The target is a xylose isomerase-like TIM barrel domain-containing protein.

Target sequence: MFKYSVSNWIYGDEKLEDTMKRLSKFGFDGVELMGEPDFYDPGEVNSLCEKYGLGVLSIAGIYTKGRDLSHPDESERKSAKDYLKKCIDFAVKVKTDVIVVVPTEVGRTKPCEDLSKWLDESKRQFDFAVESLKEVAPYAESKGVFLAIEPINRYETFLINTAEEAMKLCEAVGSPAMKIHLDTFHMNIEEKNFYDPFIMVKDLLVNVHIADSNRQAVGYGHTDFRSMVKALKEINYQRALALEPLPPVPNPYLAVKLGLYRELWDEYAKVSIERLKKLEEEV

Starting minibinder: SGEDDEAIYKLMRKVINIVSSDGLSTEEKVALVKEALREFLEEMEKKPKKSKALKEVMELVKEVIEAENLTEEDLRNLVRKMKAALKKHS

Computed backbone of the complex, before any changes:
Amino acid sequence: MFKYSVSNWIYGDEKLEDTMKRLSKFGFDGVELMGEPDFYDPGEVNSLCEKYGLGVLSIAGIYTKGRDLSHPDESERKSAKDYLKKCIDFAVKVKTDVIVVVPTEVGRTKPCEDLSKWLDESKRQFDFAVESLKEVAPYAESKGVFLAIEPINRYETFLINTAEEAMKLCEAVGSPAMKIHLDTFHMNIEEKNFYDPFIMVKDLLVNVHIADSNRQAVGYGHTDFRSMVKALKEINYQRALALEPLPPVPNPYLAVKLGLYRELWDEYAKVSIERLKKLEEEV
Amino acid sequence: SGEDDEAIYKLMRKVINIVSSDGLSTEEKVALVKEALREFLEEMEKKPKKSKALKEVMELVKEVIEAENLTEEDLRNLVRKMKAALKKHS
């Protein structure tokens, strides 16, 4: 049986309690918290979870400048490793065991400026990501926290775009803390279908982001969620499907951070969980 | 007061949302944060009574508005300090 959550970064300036009221009302199991530990008081988070019968099911790491595990500058990688260790501590405090990891800064779409060096630099920066994760993984292990690599589309990163590439990164690091997260929006660009990547990752899969092909709610696009549910059932997936839908507007990432289009928040959450639960029953 | 705490919480969320945004340069983030801080000060200075937490946060905000060469970590540090002020006076 799947668990259902929502990634709270999509709800602008909404207080966490109001988000939890929505999630409880619509029958969610929990929330995915944005990976900004400086913002949260873990005691308040835990009290709200108890009050509404919800859990923190994952931490969605935020990979801005200074949070790039593959960066060629050693000081930038050190900053990213420190951030990841803070996220591990935060995960323990809010009683969750999954951190979603993108090993580059989101938006760094090329390894260097010189096109002739892209292949060699990509390999070198893959090795930097391996080194960074090898350093952090023992800490994650000691805390019982998984580092779940998220492939994202090539228009947002050059490094890890597919489930196969995430598998190779996990193998190269060689720690039992290394896991995989798959995002259906990004898979719409990078994967052939919504079945084989889930079968490929099997027991390594610990979190899934859900948005349709146009990044809207389930059923507003053409993503083959039926094949996904079939694959997830076949591998006996028991963890979270974390919703991440965005409005159909220019720069939807900024729009939601500004609290725009909040009239869609209830609709998108309700429609998505209802349609996914129906598929879970049917398949 | 609960109103003062809520105003501080909203400011903290606005700052963290700006700094965590993809597609904004550090310079753009600093400019947007300073604008939000100025708006907060204007609104809070109208209040006849201010909690100890609010007074502390207003001083932090004034310092950041006047600061030069702010980094994204400096903006996150501001959020951390505002959280500490709320906790200290709770």

All structures and binding changes here are computed predictions, not experimental observations.

## Round 1

Problem: The binder's Lys83, in helix 4, hydrogen-bonds to the backbone of target Pro37, Asp38 and Tyr40. Is Lys83His predicted to enhance affinity, be neutral or be detrimental?

Solution: Highly detrimental. The model cannot place the binder with confidence. Histidine, shorter and mostly uncharged, probably cannot reach and satisfy those backbone oxygens as lysine does.

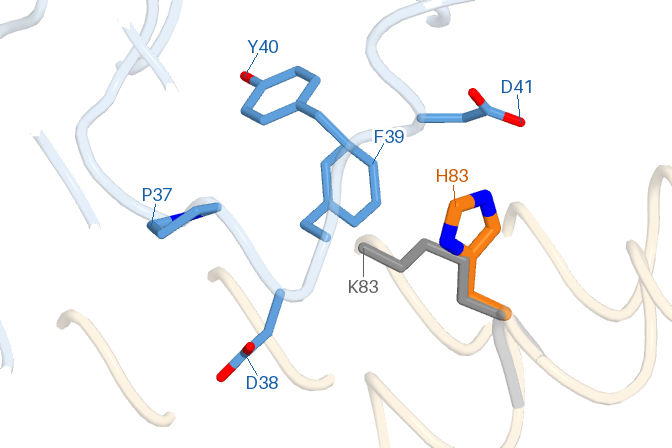
Lys83His overlaid on the earlier pose near target Pro37 to Asp41, with the old side chain gray, the new one orange and target residues blue. The close-ups each come from a single predicted structure, whose polar contacts are dashed; the description keeps to bonds found in a majority of the models.

## Round 2

Problem: In binder helix 4, Arg80 forms a salt bridge with target Asp38, and Lys87 grazes target Asp41. Briefly: Arg80Glu + Lys87Tyr and predicted binding?

Solution: The pair impairs it severely, leaving no reliable pose. Glutamate would face Asp38 with a like charge, a plausible cause, though the two swaps cannot be separated.

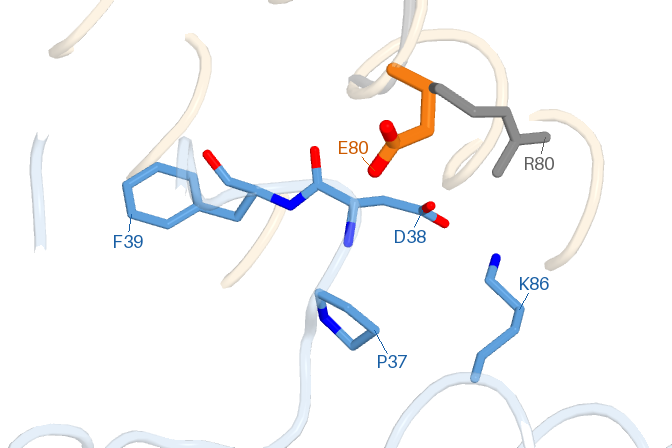
Arg80Glu overlaid on the earlier pose, with target Asp38 and Lys86.

## Round 3

Problem: Ser20, in binder helix 1, touches target Glu36 and hydrogen-bonds to target Lys257, while binder Lys83 holds the target backbone. Does Ser20Gln + Lys83Trp improve modelled recognition?

Solution: No, it worsens greatly, and the binder's placement is uncertain. Losing lysine's hydrogen bonds again may be enough, though the larger glutamine could contribute.

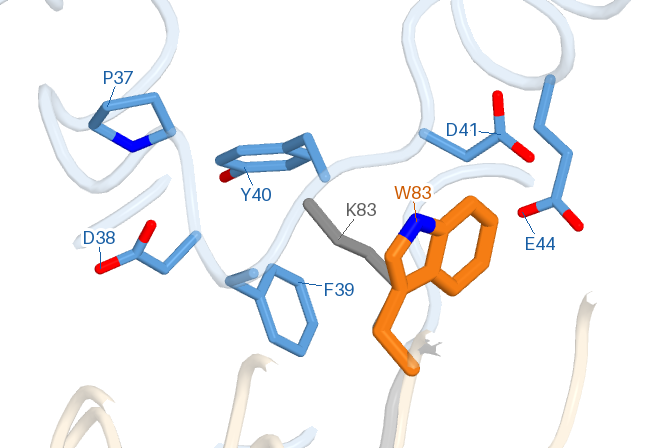
Lys83Trp overlaid on the earlier pose, near target Pro37 to Asp41 and Glu44.

## Round 4

Problem: Asn17, in binder helix 1, hydrogen-bonds to the backbone of target Gly12 and Lys257, and binder Arg80 pairs with target Asp38. Does Asn17Gln + Arg80Asn leave predicted binding unchanged?

Solution: No, it falls steeply, with no dependable pose. Neutral asparagine cannot keep the salt bridge, and glutamine may be too long for position 17. Either could be responsible.

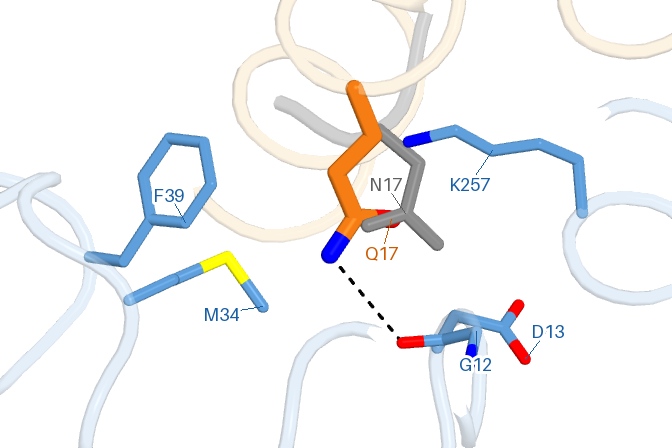
Asn17Gln with target Gly12, Asp13 and Lys257.

## Round 5

Problem: In binder helix 1, Glu6 forms a salt bridge with target Lys15. Binder Arg13 hydrogen-bonds to the backbone of target Asn8, Gly12 and Glu14 and lies against Met34 and Phe39. How would you classify the predicted effect of Glu6Arg + Arg13Ala on affinity?

Solution: Strongly detrimental, with no trustworthy docking. Alanine gives up arginine's hydrogen bonds and bulk, while Arg6 would bring a positive charge toward Lys15. Both probably hurt.

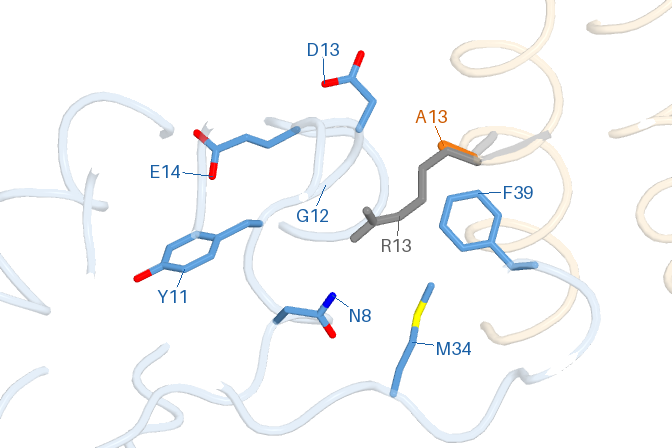
Arg13Ala overlaid on the earlier pose, with target Asn8, Gly12, Glu14 and Phe39.

## Round 6

Problem: Asp22, in a binder loop, touches target Val106. Glu72, in binder helix 4, brushes target Thr64 and Lys65. What does Asp22Asn + Glu72Tyr do to predicted binding?

Solution: It impairs it. Asn22 still meets Val106 and Tyr72 rests on Thr64 and Lys65, while contacts shift along binder helix 1. Removing a negative charge near Lys65 may cost more than the ring adds, but neither swap is isolated.

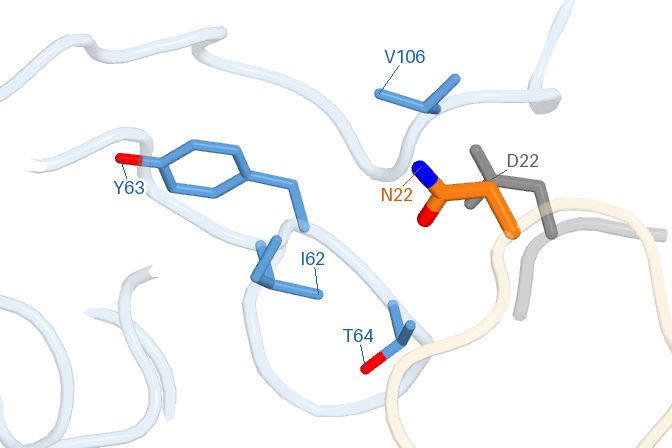
Asp22Asn with target Ile62, Tyr63, Thr64 and Val106.

## Round 7

Problem: Binder Glu72 only skims target Thr64 and Lys65. Does Glu72Ser alone confer better predicted recognition?

Solution: No, recognition worsens. Serine makes no lasting contact with the target. As in the previous round, glutamate's attraction to Lys65 may matter even without a close salt bridge.

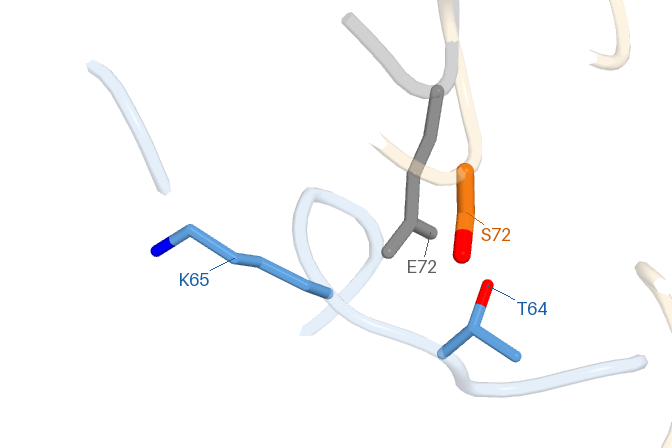
Glu72Ser with target Thr64 and Lys65.

## Round 8

Problem: Arg76, in binder helix 4, forms a salt bridge with target Glu36 and a hydrogen bond with Thr64, and lies against the like-charged Arg67. Is binding predicted to stay the same with Arg76His?

Solution: No, it goes down. Histidine only grazes target Glu36, Asp38 and Arg67, and binder Val79 loses touch with target Phe39. Arginine's polar bonds apparently outweigh any repulsion from Arg67.

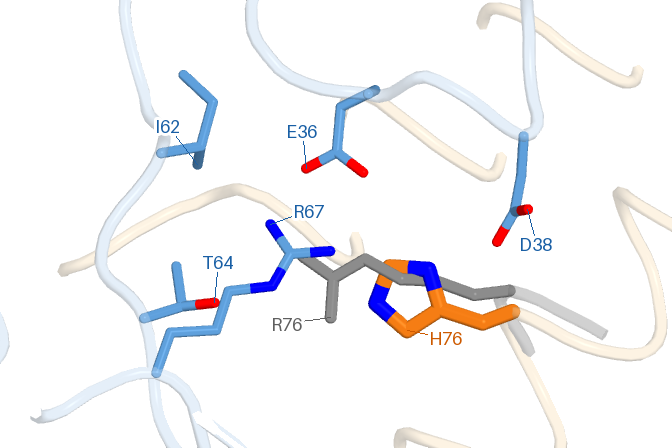
Arg76His with target Glu36, Asp38, Thr64 and Arg67.

## Round 9

Problem: Binder Asn17 bonds to the backbone of target Gly12 and Lys257. Is the computed effect of Asn17Ser on affinity enhancing, neutral or detrimental?

Solution: Enhancing, and this becomes the running best. Serine gives up both bonds and sits against target Asp13. Binder Arg13 gains a hydrogen bond to the Asp13 backbone and binder Glu72 settles against target Lys65, although binder Tyr9 loses its contacts. A smaller residue may let the helix seat better.

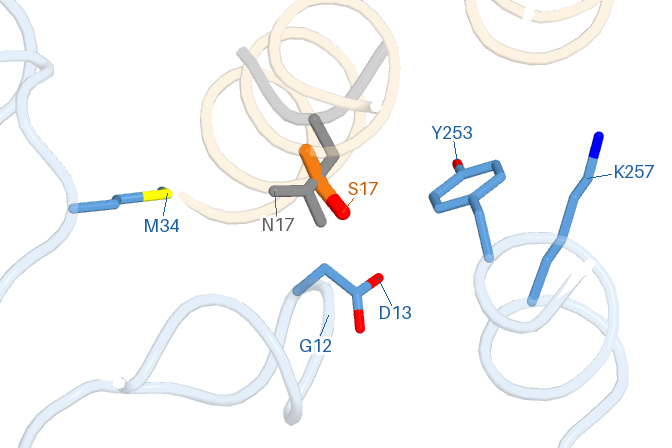
Asn17Ser with target Gly12, Asp13 and Lys257.

## Round 10

Problem: In the running best, which carries Ser17, Val19 of helix 1 lightly touches target Thr64, and binder Lys83 bonds to the backbone of target Asp38 and Tyr40. Briefly: Val19Ile + Lys83Met and expected binding?

Solution: The pair impairs it badly. Both new residues contact target Phe39, while binder Met12 and Arg13 lose it. Methionine approaches lysine's length but lacks its amino group, suggesting that reach alone is insufficient, though Ile19 may share the blame.

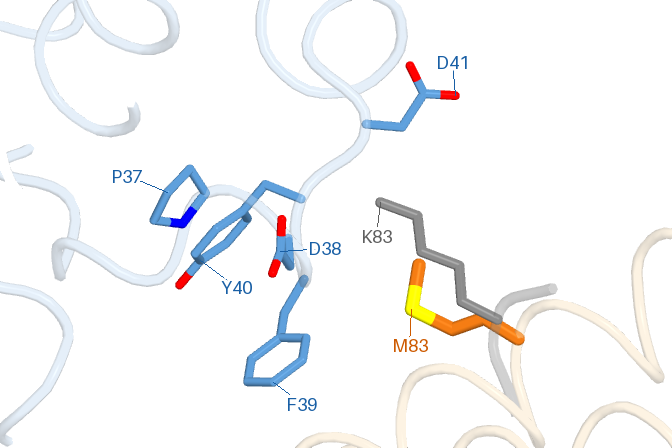
Lys83Met with target Pro37 to Asp41.

## Round 11

Problem: Binder loop residue Leu24 has no stable target contact, whereas binder Arg80 pairs with target Asp38. Does Leu24Ser + Arg80Tyr improve predicted recognition?

Solution: No, it becomes much worse. Ser24 just brushes target Leu254, and Tyr80 finds no consistent partner. The lost salt bridge is the likely cause, as with the other Arg80 replacements, although each came with a second swap.

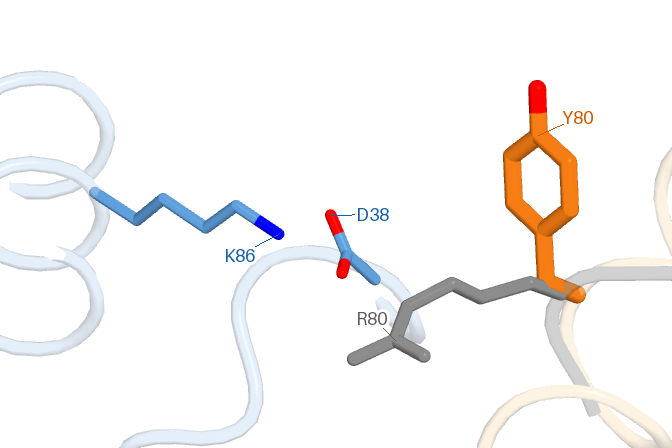
Arg80Tyr with target Asp38 and Lys86.

## Round 12

Problem: Asp5, in binder helix 1, makes no persistent target contact, and binder Asp22 touches target Val106. Does Asp5Asn + Asp22Tyr leave modelled binding unchanged?

Solution: No, it goes up, and both swaps join Ser17 in the running best. Tyr22 spreads over target Ile62, Tyr63, Thr64 and Val106 and hydrogen-bonds to the Tyr63 backbone. Binder Glu35 gains a salt bridge with target Lys257. Asn5 stays out of contact, so the ring covering this partly hydrophobic patch is the likelier cause, though it is not tested alone.

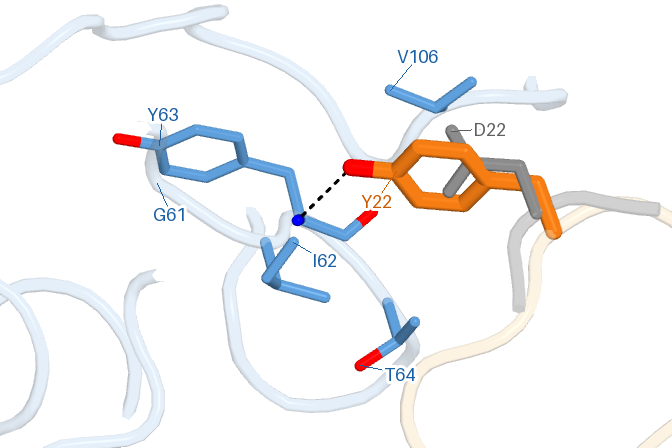
Asp22Tyr with target Gly61 to Thr64 and Val106.

## Round 13

Problem: Ile16, in binder helix 1, rests against target Glu36 and Phe39. Would you classify Ile16Trp as enhancing, neutral or detrimental to predicted affinity?

Solution: Detrimental. Tryptophan keeps both partners, but binder Met12 loses target Phe39, and contacts rearrange around target Tyr253. The bulky ring may nudge the helix out of its snug fit.

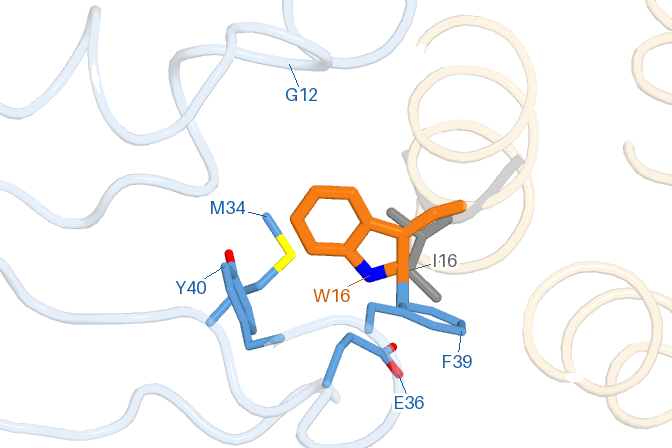
Ile16Trp with target Met34, Glu36 and Phe39.

## Round 14

Problem: Glu39, in binder helix 2, has no regular contact with the target. In brief, how does Glu39Lys affect computed binding?

Solution: It has essentially no effect, and the running best stands. Lysine also stays clear of the target, which probably explains why the charge reversal is tolerated. Binder Ser17 and Ser20 gain hydrogen bonds to target Lys257, while binder Glu35 loses its salt bridge there.

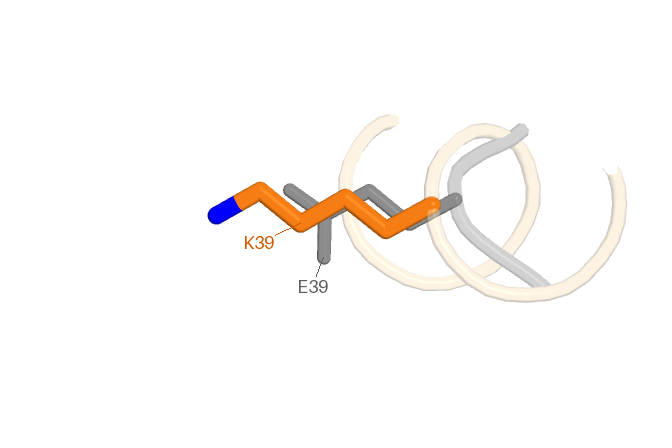
Glu39Lys, with no target residue near enough to be drawn.

## Round 15

Problem: In the running best, Leu24 skims target Asn251 and Tyr253. Does Leu24His confer improved recognition in the model?

Solution: No, recognition is about the same, and the swap is not kept. Histidine leans on target Leu254, while binder Ile18 and Leu32 lose target Tyr253 and binder Glu35 loses target Lys257. This edge of the interface seems forgiving.

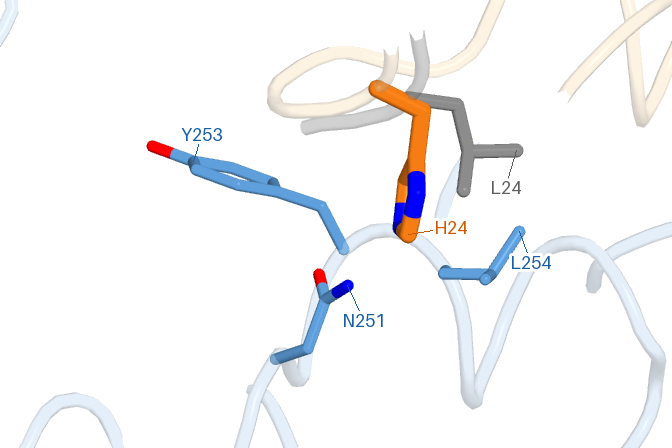
Leu24His with target Asn251, Tyr253 and Leu254.

## What the predictions favor

The best design overall comes from round 12 and carries Asp5Asn + Asn17Ser + Asp22Tyr. It is predicted to bind far better than the start, with a confidently modelled interface.

Final sequence: SGEDNEAIYKLMRKVISIVSSYGLSTEEKVALVKEALREFLEEMEKKPKKSKALKEVMELVKEVIEAENLTEEDLRNLVRKMKAALKKHS

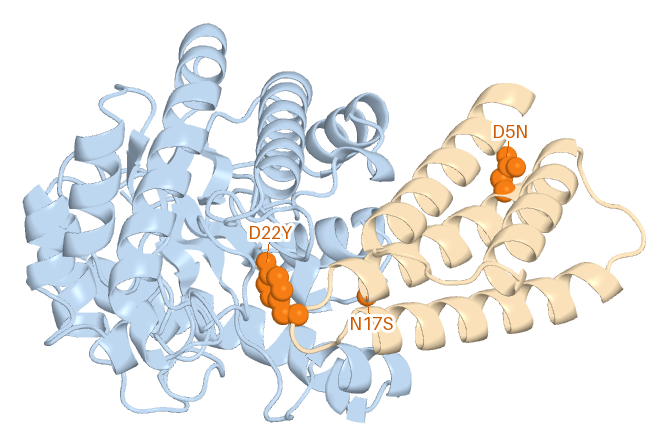
The whole final complex, with the target pale blue, the binder pale orange and side chains that differ from the start as orange spheres.

The predictions favor long, positive side chains on binder helix 4, facing the target's acidic stretch: Arg76 for Glu36, Arg80 for Asp38, and Lys83 for the backbone of Asp38 and Tyr40. Binder Glu72 is best left acidic beside target Lys65.

On helix 1, they favor keeping Arg13 against target Asp13, a small serine at binder position 17, and moderate hydrophobic residues around target Phe39, namely binder Met12 and Ile16, joined by Val79 from helix 4. Tyrosine at binder position 22 suits the patch formed by target Ile62 to Thr64 and Val106.

Avoid removing the charges at binder positions 72, 76, 80 and 83, cutting back Arg13 or crowding position 16, although the evidence for Arg13 and Arg80 comes only from paired swaps. Binder positions 24 and 39 look more tolerant, and the contacts with target Tyr253 and Lys257 can shift with little change in predicted binding.